# Nanobody design against a Campylobacter RelE/ParE family toxin

The target is the RelE/ParE family toxin component of a Campylobacter toxin-antitoxin system, possibly a single domain of it.

Target sequence: MNYEIIIDTKPNSFLKKLAKTTPKDFNKIDGFLKRLESIQEPLKLPNCTKLVAFSDNRYRWRLGNHRIIAIIAKNQIQIIHIAKRDEKTYG

Starting nanobody, numbered sequentially along the chain: QVQLQESGGGLVMTGGSLRLSCAVSGRTFSSLAVAWFRQAPGKEREFVSGMLVRIGLTYSADSVKDRFTISRDKTKNTVYLQMNSLKPEDTAVYYCAARDKNLGPGQWPVENLEYWGQGTQVTVSS

Co-folded model of the target and the binder:
């Protein structure tokens, strides 16, 4: 089962800025998003954690200096947040 | 394994508008960098406008950035070039091109594009 990646406005804006200011980090995140679209079990990746404090099927992946937060639905990974890992929003 | 098909070229008067389409075949559409290039007779192929499809980030040559807009429709796997305020110097064969890697700002040389369409003629008359 392949997932479609949907990126909310705020993380999309973050990625646009990152692509211009820190291309290496942008390319790492974009490459990871490509991987998420192609693998069978993206939630079972070792860098993935379910955020159990939330009731909306929310997951986090840690990737280099960043973390990626998504809500998972049937065939869809909705990216709701991307931030540097030292921000306290999602741990 | 990406195929590109341009359409929408033709003859238009100075000051007119035209929209080019680039239909992209394949399930990798979101992962592509897609660009429009153009080649006037006797000149080298030059970058016009490009997009990182997943995030909608766009780049345009300075000569067209106020007049041309690149956009996408993910449901149709299609990239568009809206050309407004056309001038005779915009006359060229327009090519759609793509690669399955991101491209940085201002870094869209012909060599970095892996896939090419056959081109569509745009002629702007006085």
């Amino acid at each position: 089962m392949n997932y479609e990646i949907i990126i909310d406005t705020k993380p999309n804006s973050f990625l646009k800025k990152l692509a211009k200011t820190t291309p290496k980090d942008f390319n790492k995140i974009d490459g990871f998003l490509k991987r998420l679209e192609s693998i069978q079990e993206p939630l079972k990746l070792p860098n993935c954690t379910k955020l159990v404090a939330f009731s909306d099927n929310r997951y986090r992946w840690r990737l280099g200096n960043h973390r990626i937060i998504a809500i998972i639905a049937k065939n869809q990974i909705q990216i709701i947040h991307i931030a540097k890992r030292d921000e306290k929003t999602y741990g | 394994q990406v195929q590109l098909q341009e359409s929408g070229g033709g003859l238009v008067m100075t000051g007119g508008s035209l929209r080019l389409s680039c239909a992209v075949s394949g399930r990798t559409f979101s992962s592509l960098a897609v660009a429009w290039f153009r080649q006037a007779p006797g000149k080298e192929r030059e970058f016009v406008s490009g997009m990182l499809v997943r995030i909608g980030l766009t780049y345009s040559a300075d000569s067209v950035k106020d007049r041309f807009t690149i956009s996408r429709d993910k449901t149709k796997n299609t990239v568009y070039l809206q050309m407004n305020s056309l001038k005779p110097e915009d006359t060229a064969v327009y090519y759609c091109a793509a690669r399955d890697k991101n491209l940085g700002p201002g870094q869209w040389p012909v060599e970095n594009l892996e896939y090419w369409g056959q081109g569509t003629q745009v002629t702007v008359s006085s």

All structures here are computed, and each effect comes from comparing predicted interfaces rather than from measurement.

Mutant 1. R54->Y, in CDR2, is a far poorer predicted binder than the starting design. The arginine lies against target I7 and L33 and forms salt bridges with target D30 and E37, whereas the mutant cannot be placed reliably. Tyrosine has no positive charge to offer this acidic patch, which probably contributes.

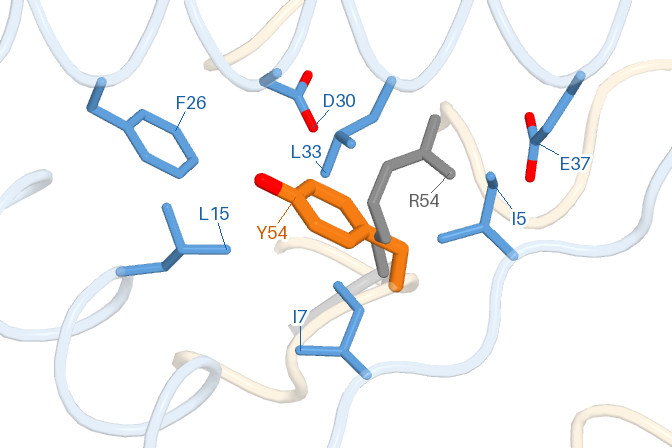
R54->Y overlaid on the earlier pose near target I7, D30, L33 and E37, with the old side chain gray, the new one orange and target residues blue. Here and below, any dashes link polar atoms that lie close in one sampled model; a bond that most other predictions lack is treated as absent in the text.

Mutant 2. P109->K, in CDR3, is a predicted gain and becomes the working design. Neither the proline nor the lysine makes a lasting contact with the target, so the contacts do not explain the improvement.

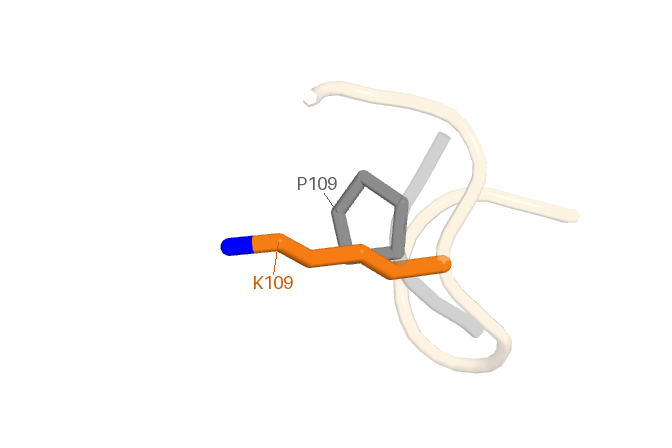
P109->K, with no target residue near enough to draw.

Mutant 3. T28->Y, in CDR1, ranks level with the working design and is not kept. The threonine only grazes target E37, and the tyrosine only grazes target S38. The position seems too peripheral for a ring to add much.

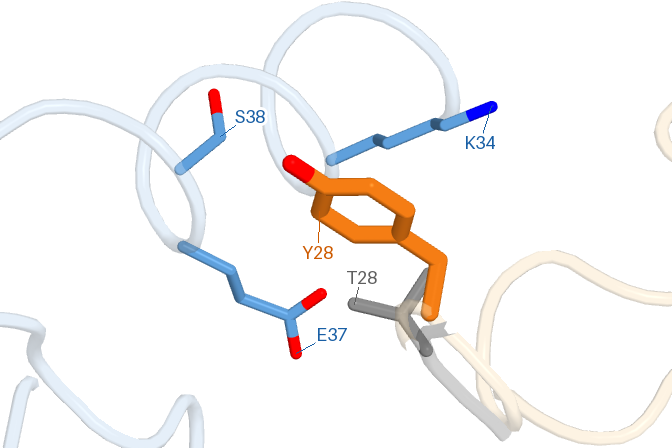
T28->Y beside target K34, E37 and S38.

Mutant 4. I55->W, in CDR2, is predicted to be very harmful. The isoleucine nestles among target N12, L15, K16 and F26, and has a backbone hydrogen bond to N12. With tryptophan, no dependable binding mode emerges. The site may need a particular side-chain shape that the broad indole cannot supply.

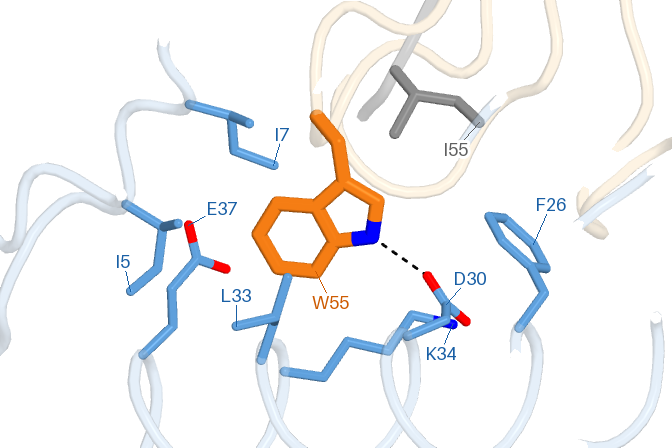
I55->W with target I5, I7, F26, D30, L33, K34 and E37.

Mutant 5. L57->K, in CDR2, is expected to reduce affinity sharply. The leucine rests on target K16, while the lysine merely brushes target K16 and A19, and binder I55 loses its packing against target N12. A plausible reading is that leucine covers the hydrocarbon stem of K16, whereas lysine brings like charges together.

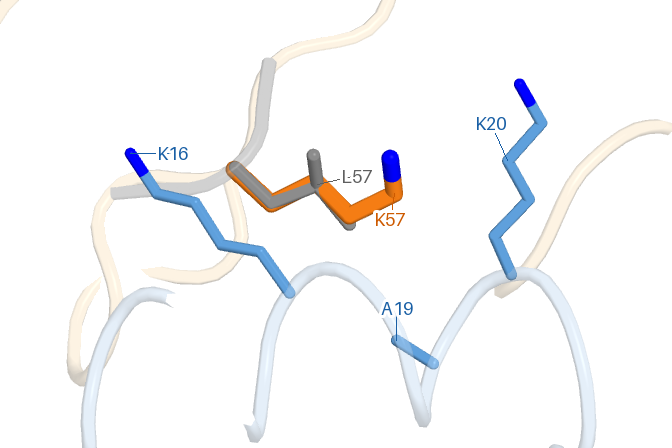
L57->K near target K16, A19 and K20.

Mutant 6. G104->F, in CDR3, ranks higher and joins P109->K in the working design. The glycine has no persistent target contact, but the phenylalanine settles against target P23, F26 and N27. Its ring probably helps by covering a partly nonpolar helical surface that glycine cannot reach.

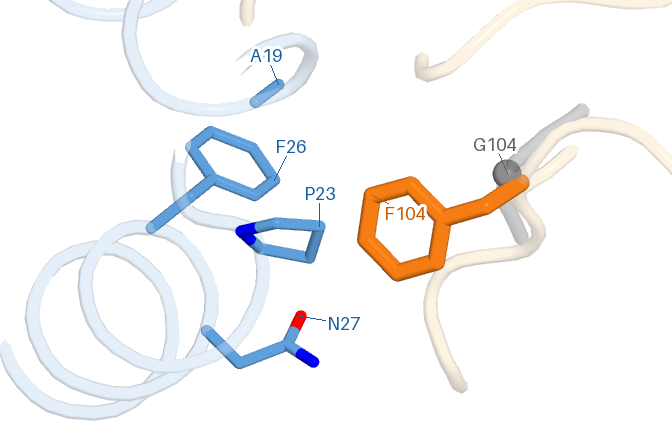
G104->F with target A19, P23, F26 and N27.

Mutant 7. N102->P + P105->E + Q107->E, all in CDR3, is a better predicted binder, and all three edits are carried forward. N102 lies against target F26 and hydrogen bonds to target N27 and D30; proline gives up those bonds and sits against F26 and D30. Binder F104 now also reaches target A19. Positions 105 and 107 have no regular target contact before or after. A change in loop shape or charge could be responsible, but no single edit can be credited.

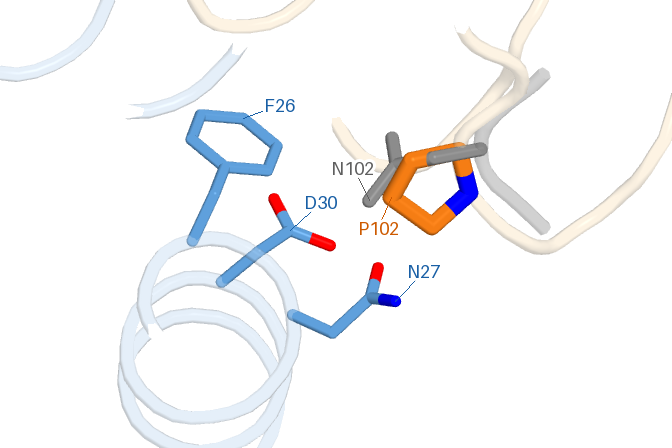
N102->P against target F26, N27 and D30.

Mutant 8. S31->L, in CDR1, is a predicted loss. Serine and leucine both lean on target K34, so the contacts give no clear cause. A larger, nonpolar side chain may be less suited to this charged stretch of helix.

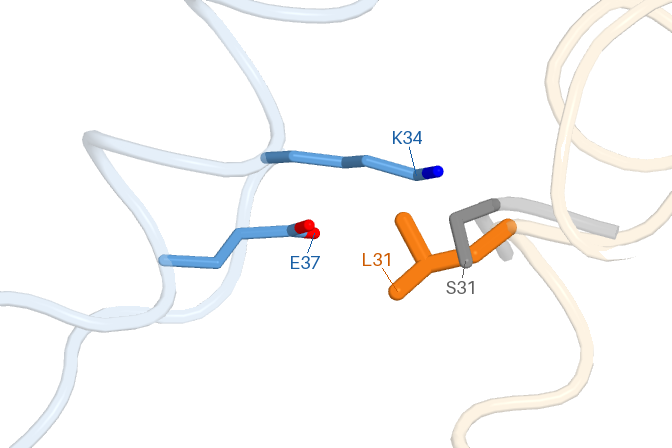
S31->L next to target K34 and E37.

Mutant 9. L52->V + G56->S + D100->S, spanning CDR2 and CDR3, ranks lower than the working design. V52 still meets target F26, and position 56 remains at the fringe of target K16. At position 100, the salt bridge to target K34 gives way to a backbone hydrogen bond. The shorter side chain at 52 or the missing charge pair could matter, but their effects are not separated.

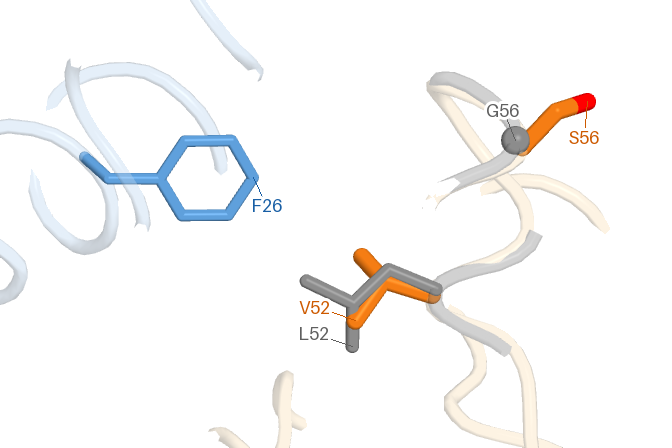
L52->V and G56->S, shown with target F26.

Mutant 10. S31->F + R54->W + I55->L, in CDR1 and CDR2, is a large predicted loss. F31 extends from target K34 onto L33 and E37, and L55 keeps the partners of the isoleucine. W54 lies across target I5, I7, L15 and L33, but the salt bridges to target D30 and E37 are gone. Wider nonpolar contact evidently does not compensate for what the combination costs.

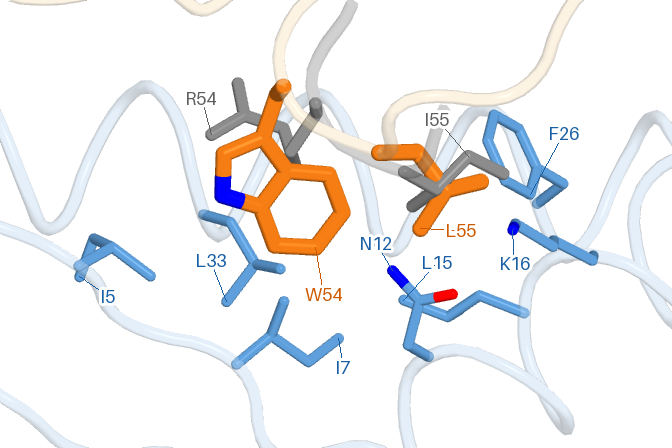
R54->W and I55->L among target I5, I7, N12, L15, K16, F26 and L33.

Mutant 11. I55->M ranks far lower. Methionine retains the backbone hydrogen bond to target N12 and the contacts with target L15, K16 and F26, but no longer packs against N12. Binder P102 also loses touch with target D30. A flexible, unbranched chain probably fills this site less snugly than isoleucine.

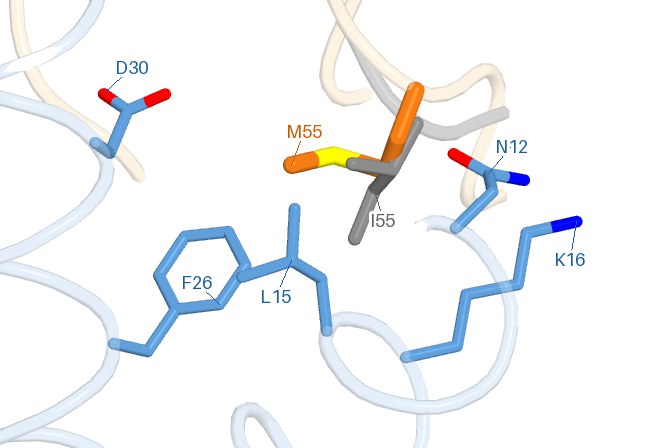
I55->M with target N12, L15, K16, F26 and D30.

Mutant 12. L52->R + I55->G + G56->S, all in CDR2, is expected to reduce affinity greatly. The nanobody docks differently, with R52 leaving target F26 for salt bridges to target E4 and E37. G55 only skims target I5 and I6, while S56 lies along I6 and I7 and hydrogen bonds to the target backbone at I5 and I7. Stripping the nonpolar side chains from 52 and 55 plausibly undoes the original binding mode.

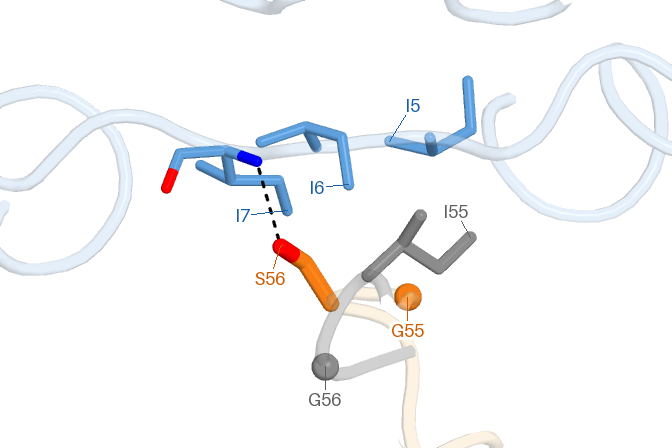
I55->G and G56->S near target I5, I6 and I7, with the old binder overlaid on the new pose.

Mutant 13. F29->V + G56->D + D100->N, one edit in each CDR, is predicted to be harmless but brings no gain, so it is dropped. Position 29 has no stable target contact either way, and position 56 still just brushes target K16. N100 replaces the salt bridge to target K34 with a backbone hydrogen bond, and binder S31 gains a backbone hydrogen bond to K34 too. Binder R54 loses its salt bridge to target D30. Both lost charge pairs thus appear dispensable, at least in this combination.

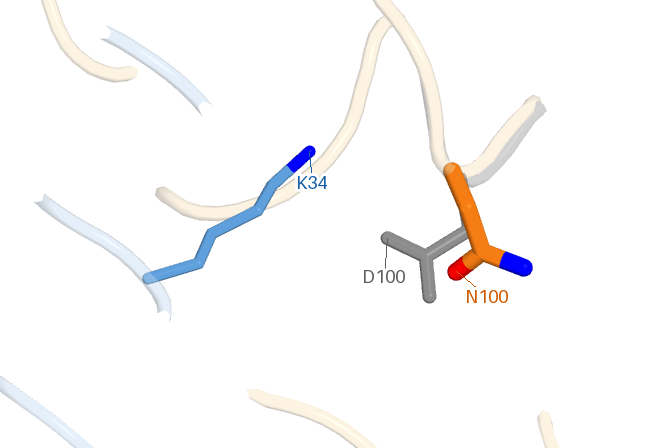
D100->N beside target K34.

Mutant 14. I55->L, this time alone, is a much poorer predicted binder. Like methionine, leucine keeps the backbone hydrogen bond to target N12 and contacts with target L15, K16 and F26, yet loses the packing against N12. Binder D100 gains a backbone hydrogen bond to target K34. Since leucine and isoleucine are isomers, the site seems to depend on branching close to the backbone. This edit could by itself account for the drop in mutant 10.

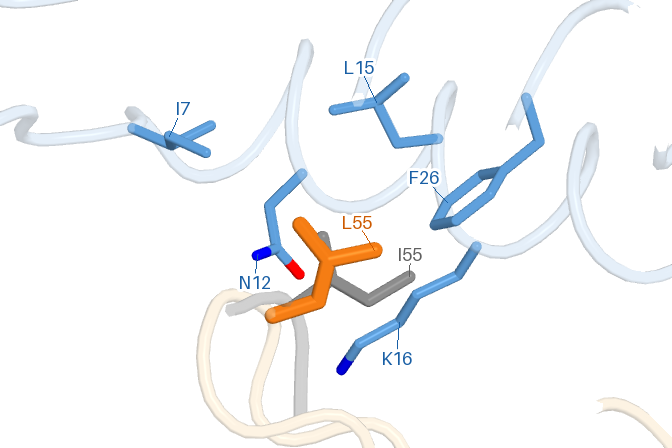
I55->L with target I7, N12, L15, K16 and F26.

Mutant 15. G56->W, in CDR2, leaves the ranking essentially unchanged and is not adopted. Tryptophan, like glycine, makes only glancing contact with target K16. There appears to be room for bulk here but little for it to grip.

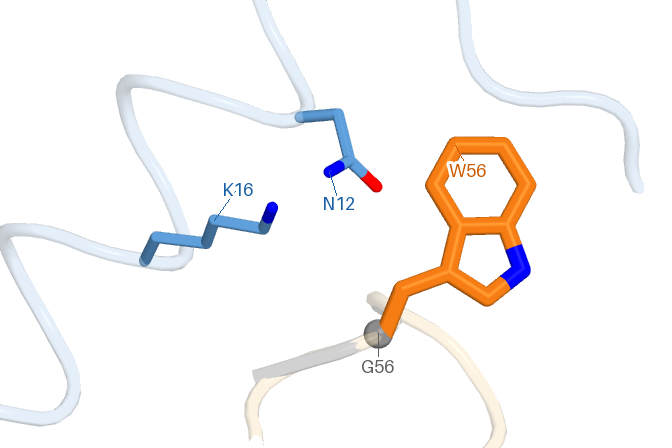
G56->W near target N12 and K16.

Mutant 16. R27->G, in CDR1, is predicted to be neutral, and the working design keeps its arginine. A faint contact with target M1 disappears, while binder S30 picks up a hydrogen bond to target E37. The arginine probably contributes little at this edge.

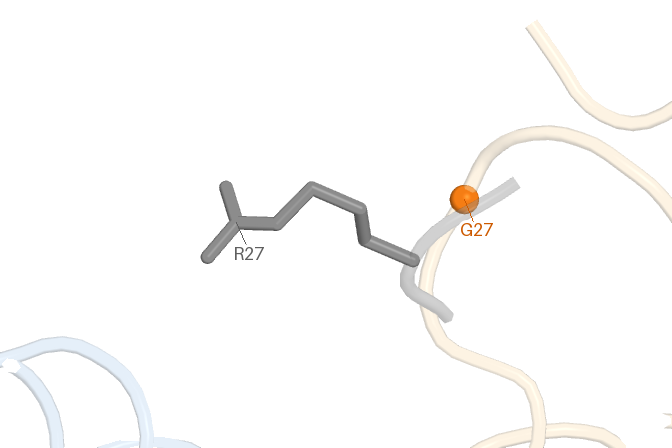
R27->G, with the old binder overlaid on the new pose and no target residue in range.

Mutant 17. L52->E + I55->M + D100->E, in CDR2 and CDR3, is predicted to be severely harmful. The working design uses these positions to hold target F26, the site around target N12 and L15, and target K34, but the mutant has no trustworthy placement. I55->M is already very costly alone. A carboxylate beside the ring of F26 may add to the damage, though that is not isolated.

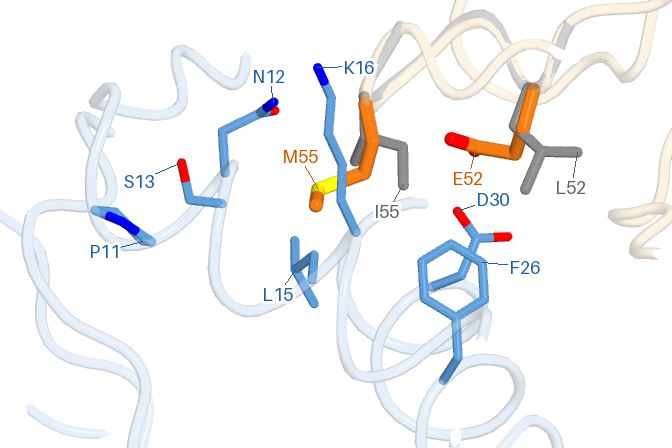
I55->M and L52->E overlaid on the earlier pose, near target N12, L15, K16, F26 and D30.

Mutant 18. R54->L is expected to reduce affinity. Leucine keeps the contact with target I7 but loses target L33 and the salt bridges to D30 and E37, while binder S31 gains a backbone hydrogen bond to target K34. Together with the tyrosine result, this suggests that the site favors both the reach and the charge of arginine.

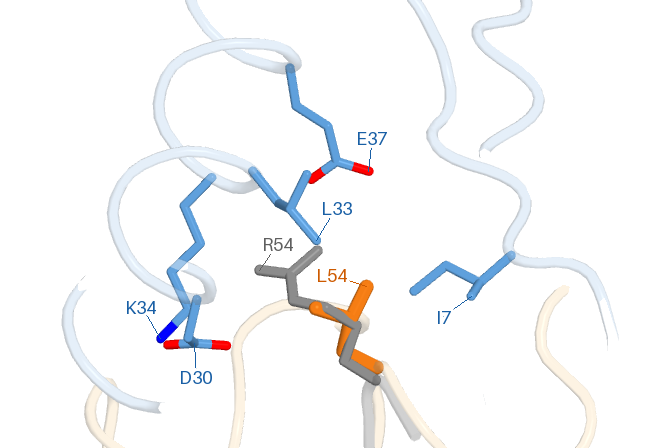
R54->L with target I7, D30, L33, K34 and E37.

The best design overall is mutant 7, which carries N102->P + G104->F + P105->E + Q107->E + P109->K, all in CDR3. It is a far better predicted binder than the starting nanobody, and its interface is modelled with confidence.

Final sequence: QVQLQESGGGLVMTGGSLRLSCAVSGRTFSSLAVAWFRQAPGKEREFVSGMLVRIGLTYSADSVKDRFTISRDKTKNTVYLQMNSLKPEDTAVYYCAARDKPLFEGEWKVENLEYWGQGTQVTVSS

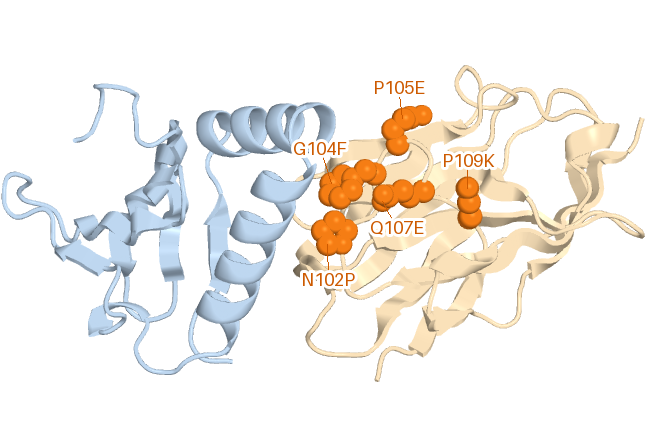
The final complex, with the target pale blue, the binder pale orange and side chains that differ from the start as orange spheres.

The predictions favor a binder that covers the nonpolar helical surface around target F26 and keeps its CDR2 anchors. Binder position 55 needs isoleucine against target N12, L15, K16 and F26, as even leucine and methionine are large predicted losses. Position 54 is best as arginine, lying across target I7 and L33 with its charge near D30 and E37. Leucine at 57 suits target K16. Leucine at 52 is worth keeping against target F26, although it is only ever changed alongside other edits.

In CDR3, the predictions favor an aromatic ring at 104 over target A19, P23, F26 and N27. P102, E105 and E107 are supported only as a set, and K109 helps for reasons the contacts do not show. Near target K34, a small serine at binder 31 is preferred, while D100 supplies a salt bridge that seems replaceable. Binder positions 27, 28 and 56 tolerate the single edits tried without gaining from them. The changes to avoid are reshaping I55, trading R54 for an uncharged side chain, placing a positive charge at 57 and adding nonpolar bulk at 31.